# A nanobody against the bacterial glycine cleavage system H protein

The nanobody covers a patch near the C-terminal end of the bacterial glycine cleavage system H protein. Here a short helix presents proline, aspartate, valine, serine and glutamine, flanked by loops and by strands bearing tyrosine and leucine.

Target sequence: MSENQYYYTTSHECFSLEGQTATVSITEYAVDQLGEITFVQLPEVGRELSKGESFGEIESVKTVSELYAPVSGKVVAINSELDAQPELVNDDSLKLGWMLKIELSQPDEVSQCMDQAAYQEYLDGLS

Starting nanobody: QVQLQESGGGLVQPGGSLRLSCAASGRISSDDASSWFRQAPGKEREFVATAIWRFGLLFYADSVQGRFTVSRDNAKNTVYLQMNSLKPEDTAVYYCAIREKTKAGKYETYWGQGTQVTVSS

This is the structural model for those sequences.
């Protein structure tokens, strides 16, 4: 297994799963829309999130956008490297630029997410 | 609207096995999430297992991991919970739940009536 399966939201967050832990990033499409990332605000470890709740903010040279939880659960880790190196999101949004890990509290919520093919179809409809 | 009926509960000795069934009145889509919950007397309903069929994802509570397995039979429109190595703490009413997207585009959860599982020597 060389690649993780990713699940996507319409607000351009995505995650991969290891057991009941989701590692959350933003999509490459979102990075392309934002441009150069200058700041990422992440929540504290231990915070409880509801699906769709804002967990932080991402700032680029163009704009500031909110980051939304793709699934409900408890924040169990954050990528503290993004404090000093927000450009990791530009370099590799899915892996080096991962943002937080959520221990799922409602695993059935994953059924509301898109896989990559559905997300691509969603993107095609935005133009 | 889906109606759900659980069956297969009963009295079993510790270490035994049971298979619960959840029969649905309507088709269970691969897009749906099928879940099992349980509730012991005086306790809150707790998560047991969830399957997301179109993604091939299976989730289990830590307390049942390795002992319980969710499966389905599409021809019979039925979801199963195979329970092995049962323990007294597994004693509870077990509920089937299906979360599906309605025609209005919202997700709703449908619950069965429950089936009693008692693990006792």
């Amino acid at each position: 297994m060389s690649e993780n399966q990713y699940y996507y939201t319409t607000s351009h967050e995505c995650f991969s799963l290891e057991g009941q832990t989701a590692t959350v990033s933003i999509t490459e499409y979102a990075v392309d829309q934002l441009g150069e990332i200058t700041f990422v605000q992440l929540p504290e470890v231990g915070r409880e999130l509801s699906k769709g709740e804002s967990f932080g903010e991402i700032e680029s040279v163009k704009t500031v956008s909110e980051l939304y939880a793709p699934v409900s659960g408890k924040v169990v880790a954050i990528n503290s490297e993004l404090d000093a190196q927000p450009e990791l999101v530009n370099d590799d949004s899915l892996k080096l630029g991962w943002m937080l890990k959520i221990e799922l509290s409602q695993p059935d919520e994953v059924s509301q997410c898109m896989d990559q093919a559905a997300y691509q179809e969603y993107l095609d409809g935005l133009s | 609207q889906v109606q759900l009926q659980e069956s297969g509960g009963g009295l079993v000795q510790p270490g035994g096995s049971l298979r619960l069934s959840c029969a649905a009145s309507g088709r269970i889509s691969s897009d749906d999430a099928s879940s099992w919950f349980r509730q012991a007397p005086g306790k809150e309903r707790e998560f047991v297992a969830t399957a997301i069929w179109r993604f091939g994802l299976l989730f289990y509570a830590d307390s049942v991991q390795g002992r319980f397995t969710v499966s389905r039979d599409n021809a019979k429109n039925t979801v199963y919970l195979q329970m092995n190595s049962l323990k007294p703490e597994d004693t509870a009413v077990y509920y089937c739940a299906i979360r599906e997207k309605t025609k209005a585009g919202k997700y709703e959860t449908y619950w069965g009536q429950g089936t009693q599982v008692t693990v006792s020597s």

Every structure and change in binding described here is computed rather than measured. Residues are numbered sequentially along each chain, without an antibody numbering scheme.

At the start, the binder's CDR2 loop lies across the short helix, with T50 and I52 against it and F55, L57 and F59 reaching the neighbouring strands. From CDR3, R99 forms a salt bridge with target D108, and Y107 rests on target Q112. Each round modifies the working design, the best so far, and is compared with it.

## CDR2 and the short helix

Does I52G+Y107N weaken or strengthen binding to the target? It greatly weakens predicted binding. Binder I52 normally sits against target D108 and S111, and binder Y107 against Q112, but the variant cannot be placed reliably. Both substitutions remove packing surface, and either could be responsible. The working design stays as it is.

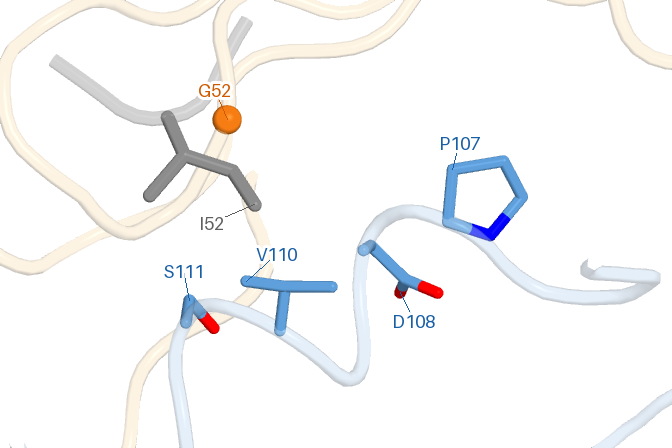
I52G, with the variant laid onto the earlier pose, shows the old side chain in gray, the new residue in orange and target P107, D108, V110 and S111 in blue. These views use one predicted model apiece and draw its polar contacts as dashes; the text counts only contacts that most of the models share.

Does T50N make the association less stable? Yes, it is predicted to be far less stable. Binder T50 touches target P107 and D108, and with asparagine no convincing complex emerges. Threonine's methyl group may suit the proline ring better than a polar amide does, so T50 stays.

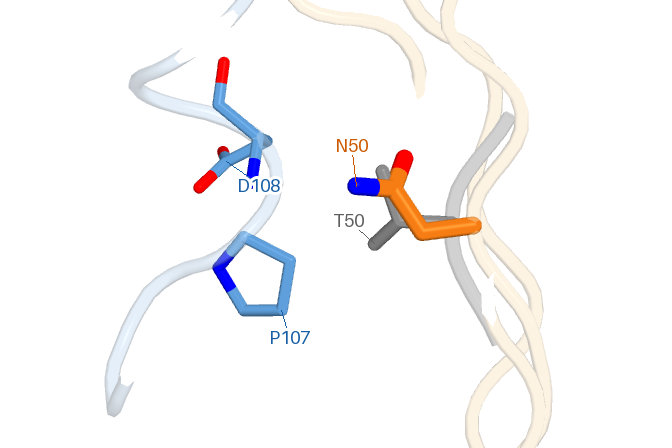
T50N is shown beside target P107 and D108.

Can you tell whether R54N damages the interface? Yes, binding is expected to suffer. Binder R54 hydrogen-bonds to the backbone of target S111 and C113, whereas asparagine, probably too short, makes no lasting contact. Binder T50 also loses its packing on P107, as do I52 and R99 on D108. The substitution is dropped.

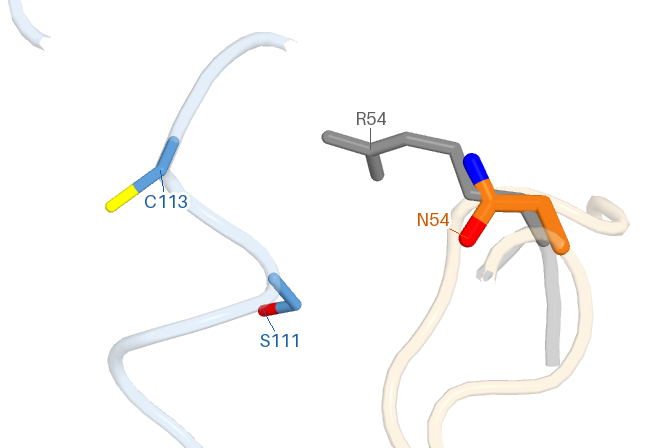
R54N is shown with target S111 and C113.

How is binding affected by I52K? Very negatively, in the prediction. A lysine near target D108 might seem to offer a salt bridge, yet isoleucine's packing on D108 and S111 gives way to no dependable arrangement. Partly burying a flexible, charged chain may cost more than it returns. I52 remains.

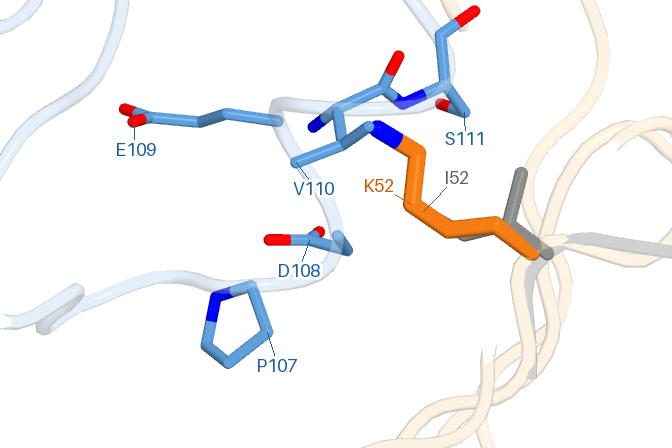
I52K, laid onto the earlier pose, is shown against target P107 through S111.

How does R54L alter the way the binder recognises the target? Modelled recognition worsens. Leucine's side chain cannot replace arginine's hydrogen bonds to the backbone of target S111 and C113, and it finds no stable contact of its own. Together with R54N, this suggests that both reach and a hydrogen-bond donor matter here. R54 is kept.

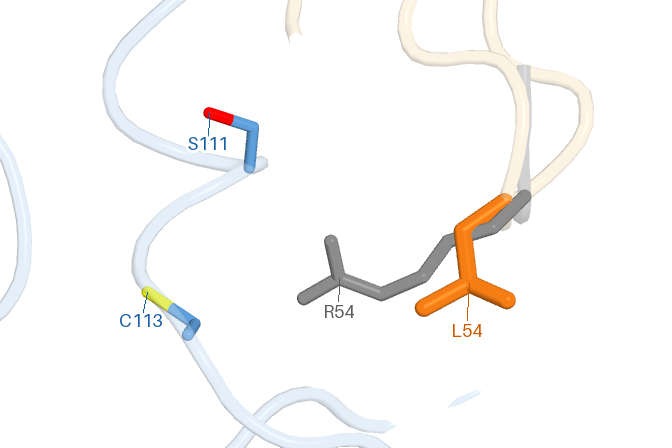
R54L is shown with target S111 and C113.

Does I52M+Y107Q weaken or strengthen binding? It sharply weakens computed binding, and the pair is set aside. The packing of binder I52 on target D108 and S111, and of binder Y107 on Q112, has no trustworthy counterpart in the variant. Methionine is hydrophobic but unbranched, and glutamine lacks a ring. This round cannot separate their effects.

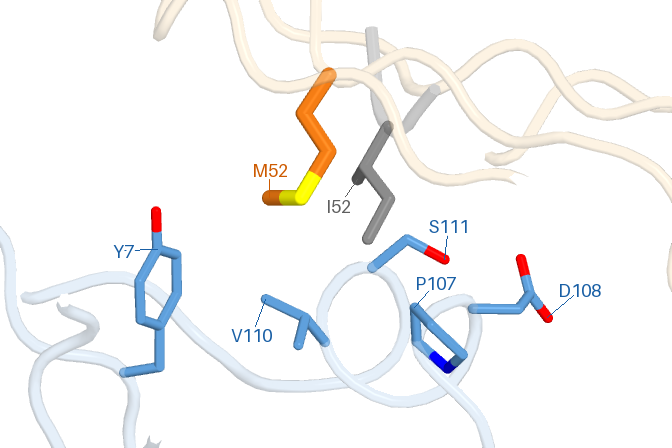
I52M is shown among target Y7, P107, D108, V110 and S111.

## CDR3 and CDR1 at the rim

Does K101F make the association less stable? No, it is predicted to become more stable. Binder K101 has no regular partner, while phenylalanine lies against target M114 and A118, plausibly covering nonpolar surface that suits lysine poorly.

The rest of the interface shifts too. Binder F37 meets target D108, and R99 gains hydrogen bonds to S111 and the D108 backbone. Binder A33 and I52 let go of D108, and L57 leaves target L17. K101F enters the working design.

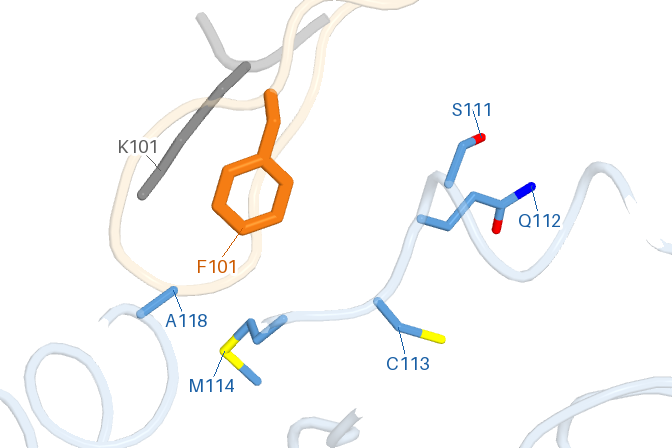
K101F, with the old binder laid onto the new pose, is shown near target S111, Q112, C113, M114 and A118.

Would you say D31N damages the interface? No, it is predicted to benefit binding. Neither aspartate nor asparagine at this CDR1 position holds a contact with the target, although binder A104 now settles against target A118 and E121. Removing a negative charge may help against an acidic target, but the local contacts do not explain the gain. D31N is carried forward.

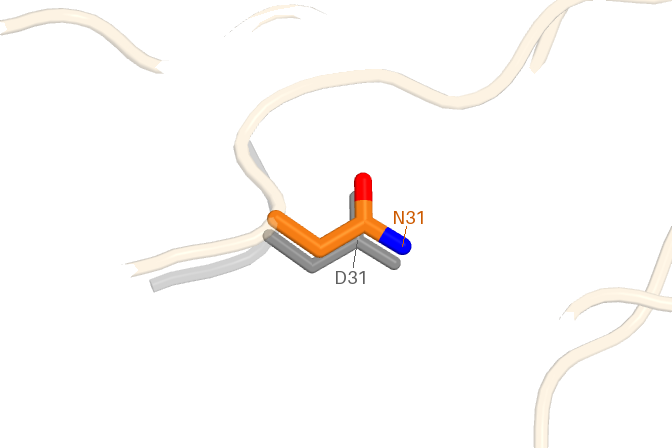
D31N is shown with no target residue close enough to draw.

## Along the short helix and the loop beyond

How is binding affected by I52F? Very negatively, as modelled. Binder I52 now nestles against target V110 and S111, and with phenylalanine the binder has no reliable placement. The ring is probably too bulky. Since every variant at this position has fared badly, isoleucine's shape seems to matter beyond its hydrophobicity, and it stays.

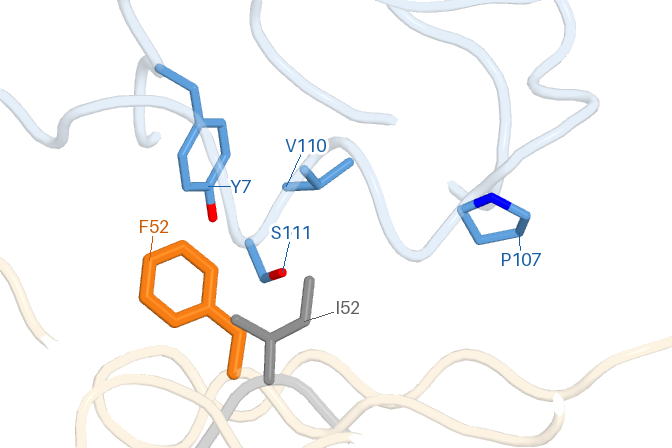
I52F is shown among target Y7, P107, V110 and S111.

How does Y107Q alone alter recognition? Predicted recognition becomes much worse. Like tyrosine, glutamine both touches and hydrogen-bonds to target Q112. However, binder R99 loses its hydrogen bonds to S111 and the D108 backbone, along with its packing on S111. The aromatic ring may help hold that arginine in place. Binder Y107 is retained.

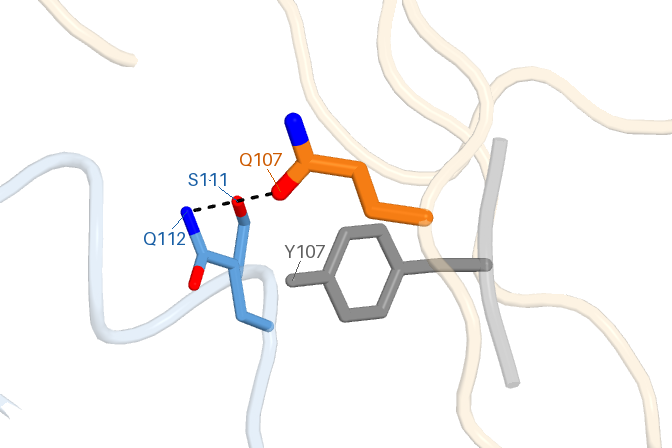
Y107Q is shown beside target S111 and Q112.

Does F55Y+T102L weaken or strengthen binding? It strengthens predicted binding. Binder F55 lies against target Y7, V110 and D115. Tyrosine keeps Y7 and D115, gives up V110, and adds hydrogen bonds to the backbone of C113 and D115. Binder position 102 makes no persistent contact before or after.

Nearby, binder F101 trades target A118 for S111, while A104 leaves A118 and Y122 and bonds through its backbone to target E121. The new hydroxyl is an attractive explanation for the gain, but neither substitution is tested alone. Both join the working design.

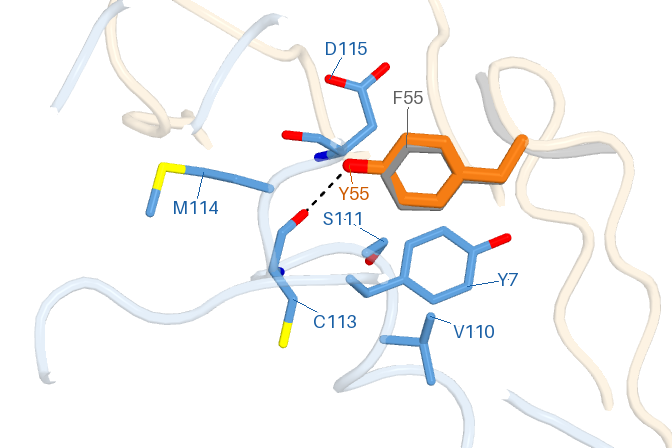
F55Y is shown with target Y7, V110, S111, C113, M114 and D115.

## The flanks and centre of the site

Does A104S make the association less stable? No, computed stability is about the same. Serine keeps the binder's backbone hydrogen bond to target E121 but loses alanine's packing there. A bond made by the backbone presumably tolerates either small side chain. The working design keeps alanine.

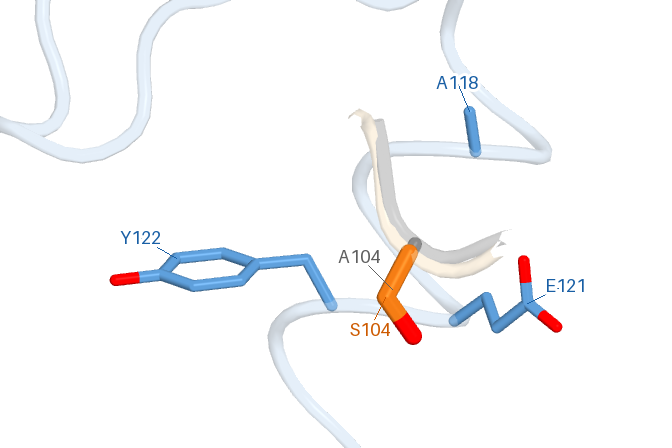
A104S is shown near target A118, E121 and Y122.

Can you tell whether A33I damages the interface? Yes, binding is expected to suffer badly. Binder A33 only grazes target S111, and isoleucine yields no credible complex. A light contact need not mean spare room, and the larger, branched side chain may crowd the helix or the binder's own loops. A33 stays.

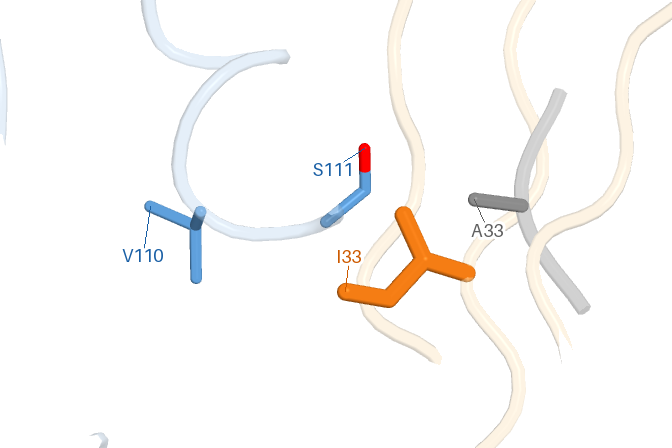
A33I is shown beside target V110 and S111.

How is binding affected by F59Y? Hardly at all, in the prediction. Binder F59 rests on target Q20, L104 and P107. Tyrosine keeps Q20 and P107, exchanges L104 for G19 and hydrogen-bonds to the G19 backbone, but the backbone of binder Y60 loses its bond to Q20. The gains and losses may cancel, and F59 remains.

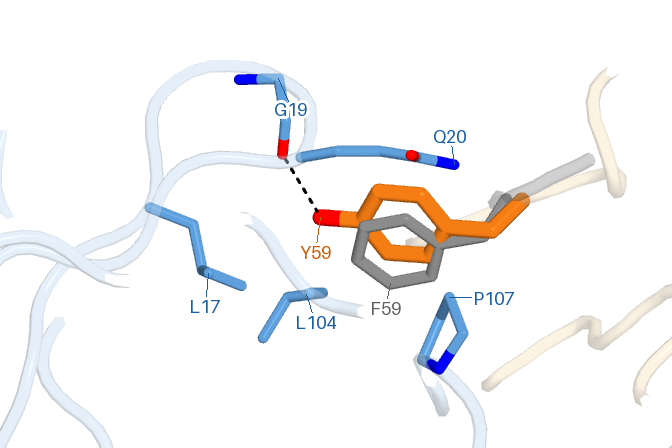
F59Y is shown among target L17, G19, Q20, L104 and P107.

How does R99E alter recognition? Modelled recognition worsens. Binder R99 hydrogen-bonds to target S111 and the D108 backbone while lying against S111 and Q112. Glutamate bonds to S111 and Q112 and still touches Q112, but loses the D108 bond and puts a negative charge near that aspartate, a likely penalty.

Binder F37, T50 and L57 also lose their packing on target D108, P107 and Y7, respectively. New contacts from binder R54 to the S111 backbone, and from A104 to target M114 and Y122, apparently do not compensate. R99 is kept.

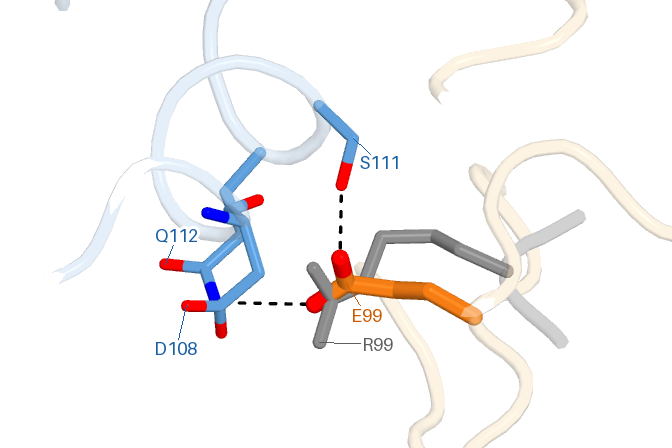
R99E is shown with target D108, S111 and Q112.

## The whole interface

The best design carries D31N+F55Y+K101F+T102L. Its interface is modelled with confidence, and it is predicted to bind far better than the starting nanobody.

Final sequence: QVQLQESGGGLVQPGGSLRLSCAASGRISSNDASSWFRQAPGKEREFVATAIWRYGLLFYADSVQGRFTVSRDNAKNTVYLQMNSLKPEDTAVYYCAIREFLKAGKYETYWGQGTQVTVSS

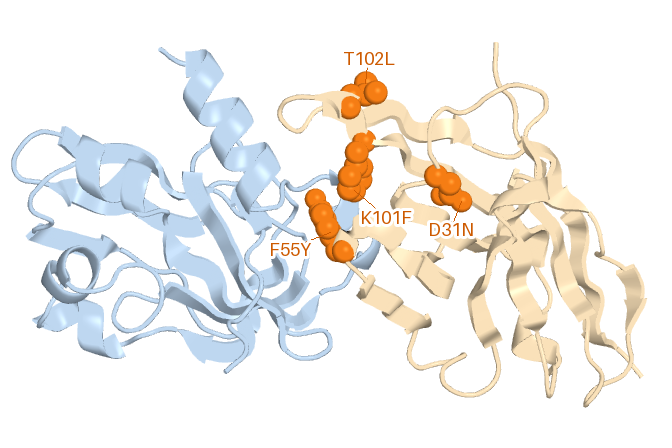
The final complex shows the target in pale blue and the binder in pale orange, with side chains that differ from the start as orange spheres.

What, then, does this target want from a binder? Against the short helix, the predictions favor a close fit from compact side chains: alanine at binder position 33, threonine at 50 and isoleucine at 52. Around them, binder F37 meets target D108, and F47 and F59 cover target P107. Binder R99 supplies hydrogen bonds to the helix, apparently supported by an aromatic residue at binder position 107.

Toward the edges, they favor phenylalanine over lysine at binder position 101, asparagine over aspartate at 31, and a tyrosine at 55 that reaches the target backbone, tested only alongside L102. Arginine is preferred at 54 in the early rounds, though it has no steady contact in the final complex. Serine at 104 and tyrosine at 59 are tolerated without clear gain.

The predictions argue against bulk at binder position 33, an amide at 50, lysine or phenylalanine at 52, charge reversal at 99 and loss of the ring at 107.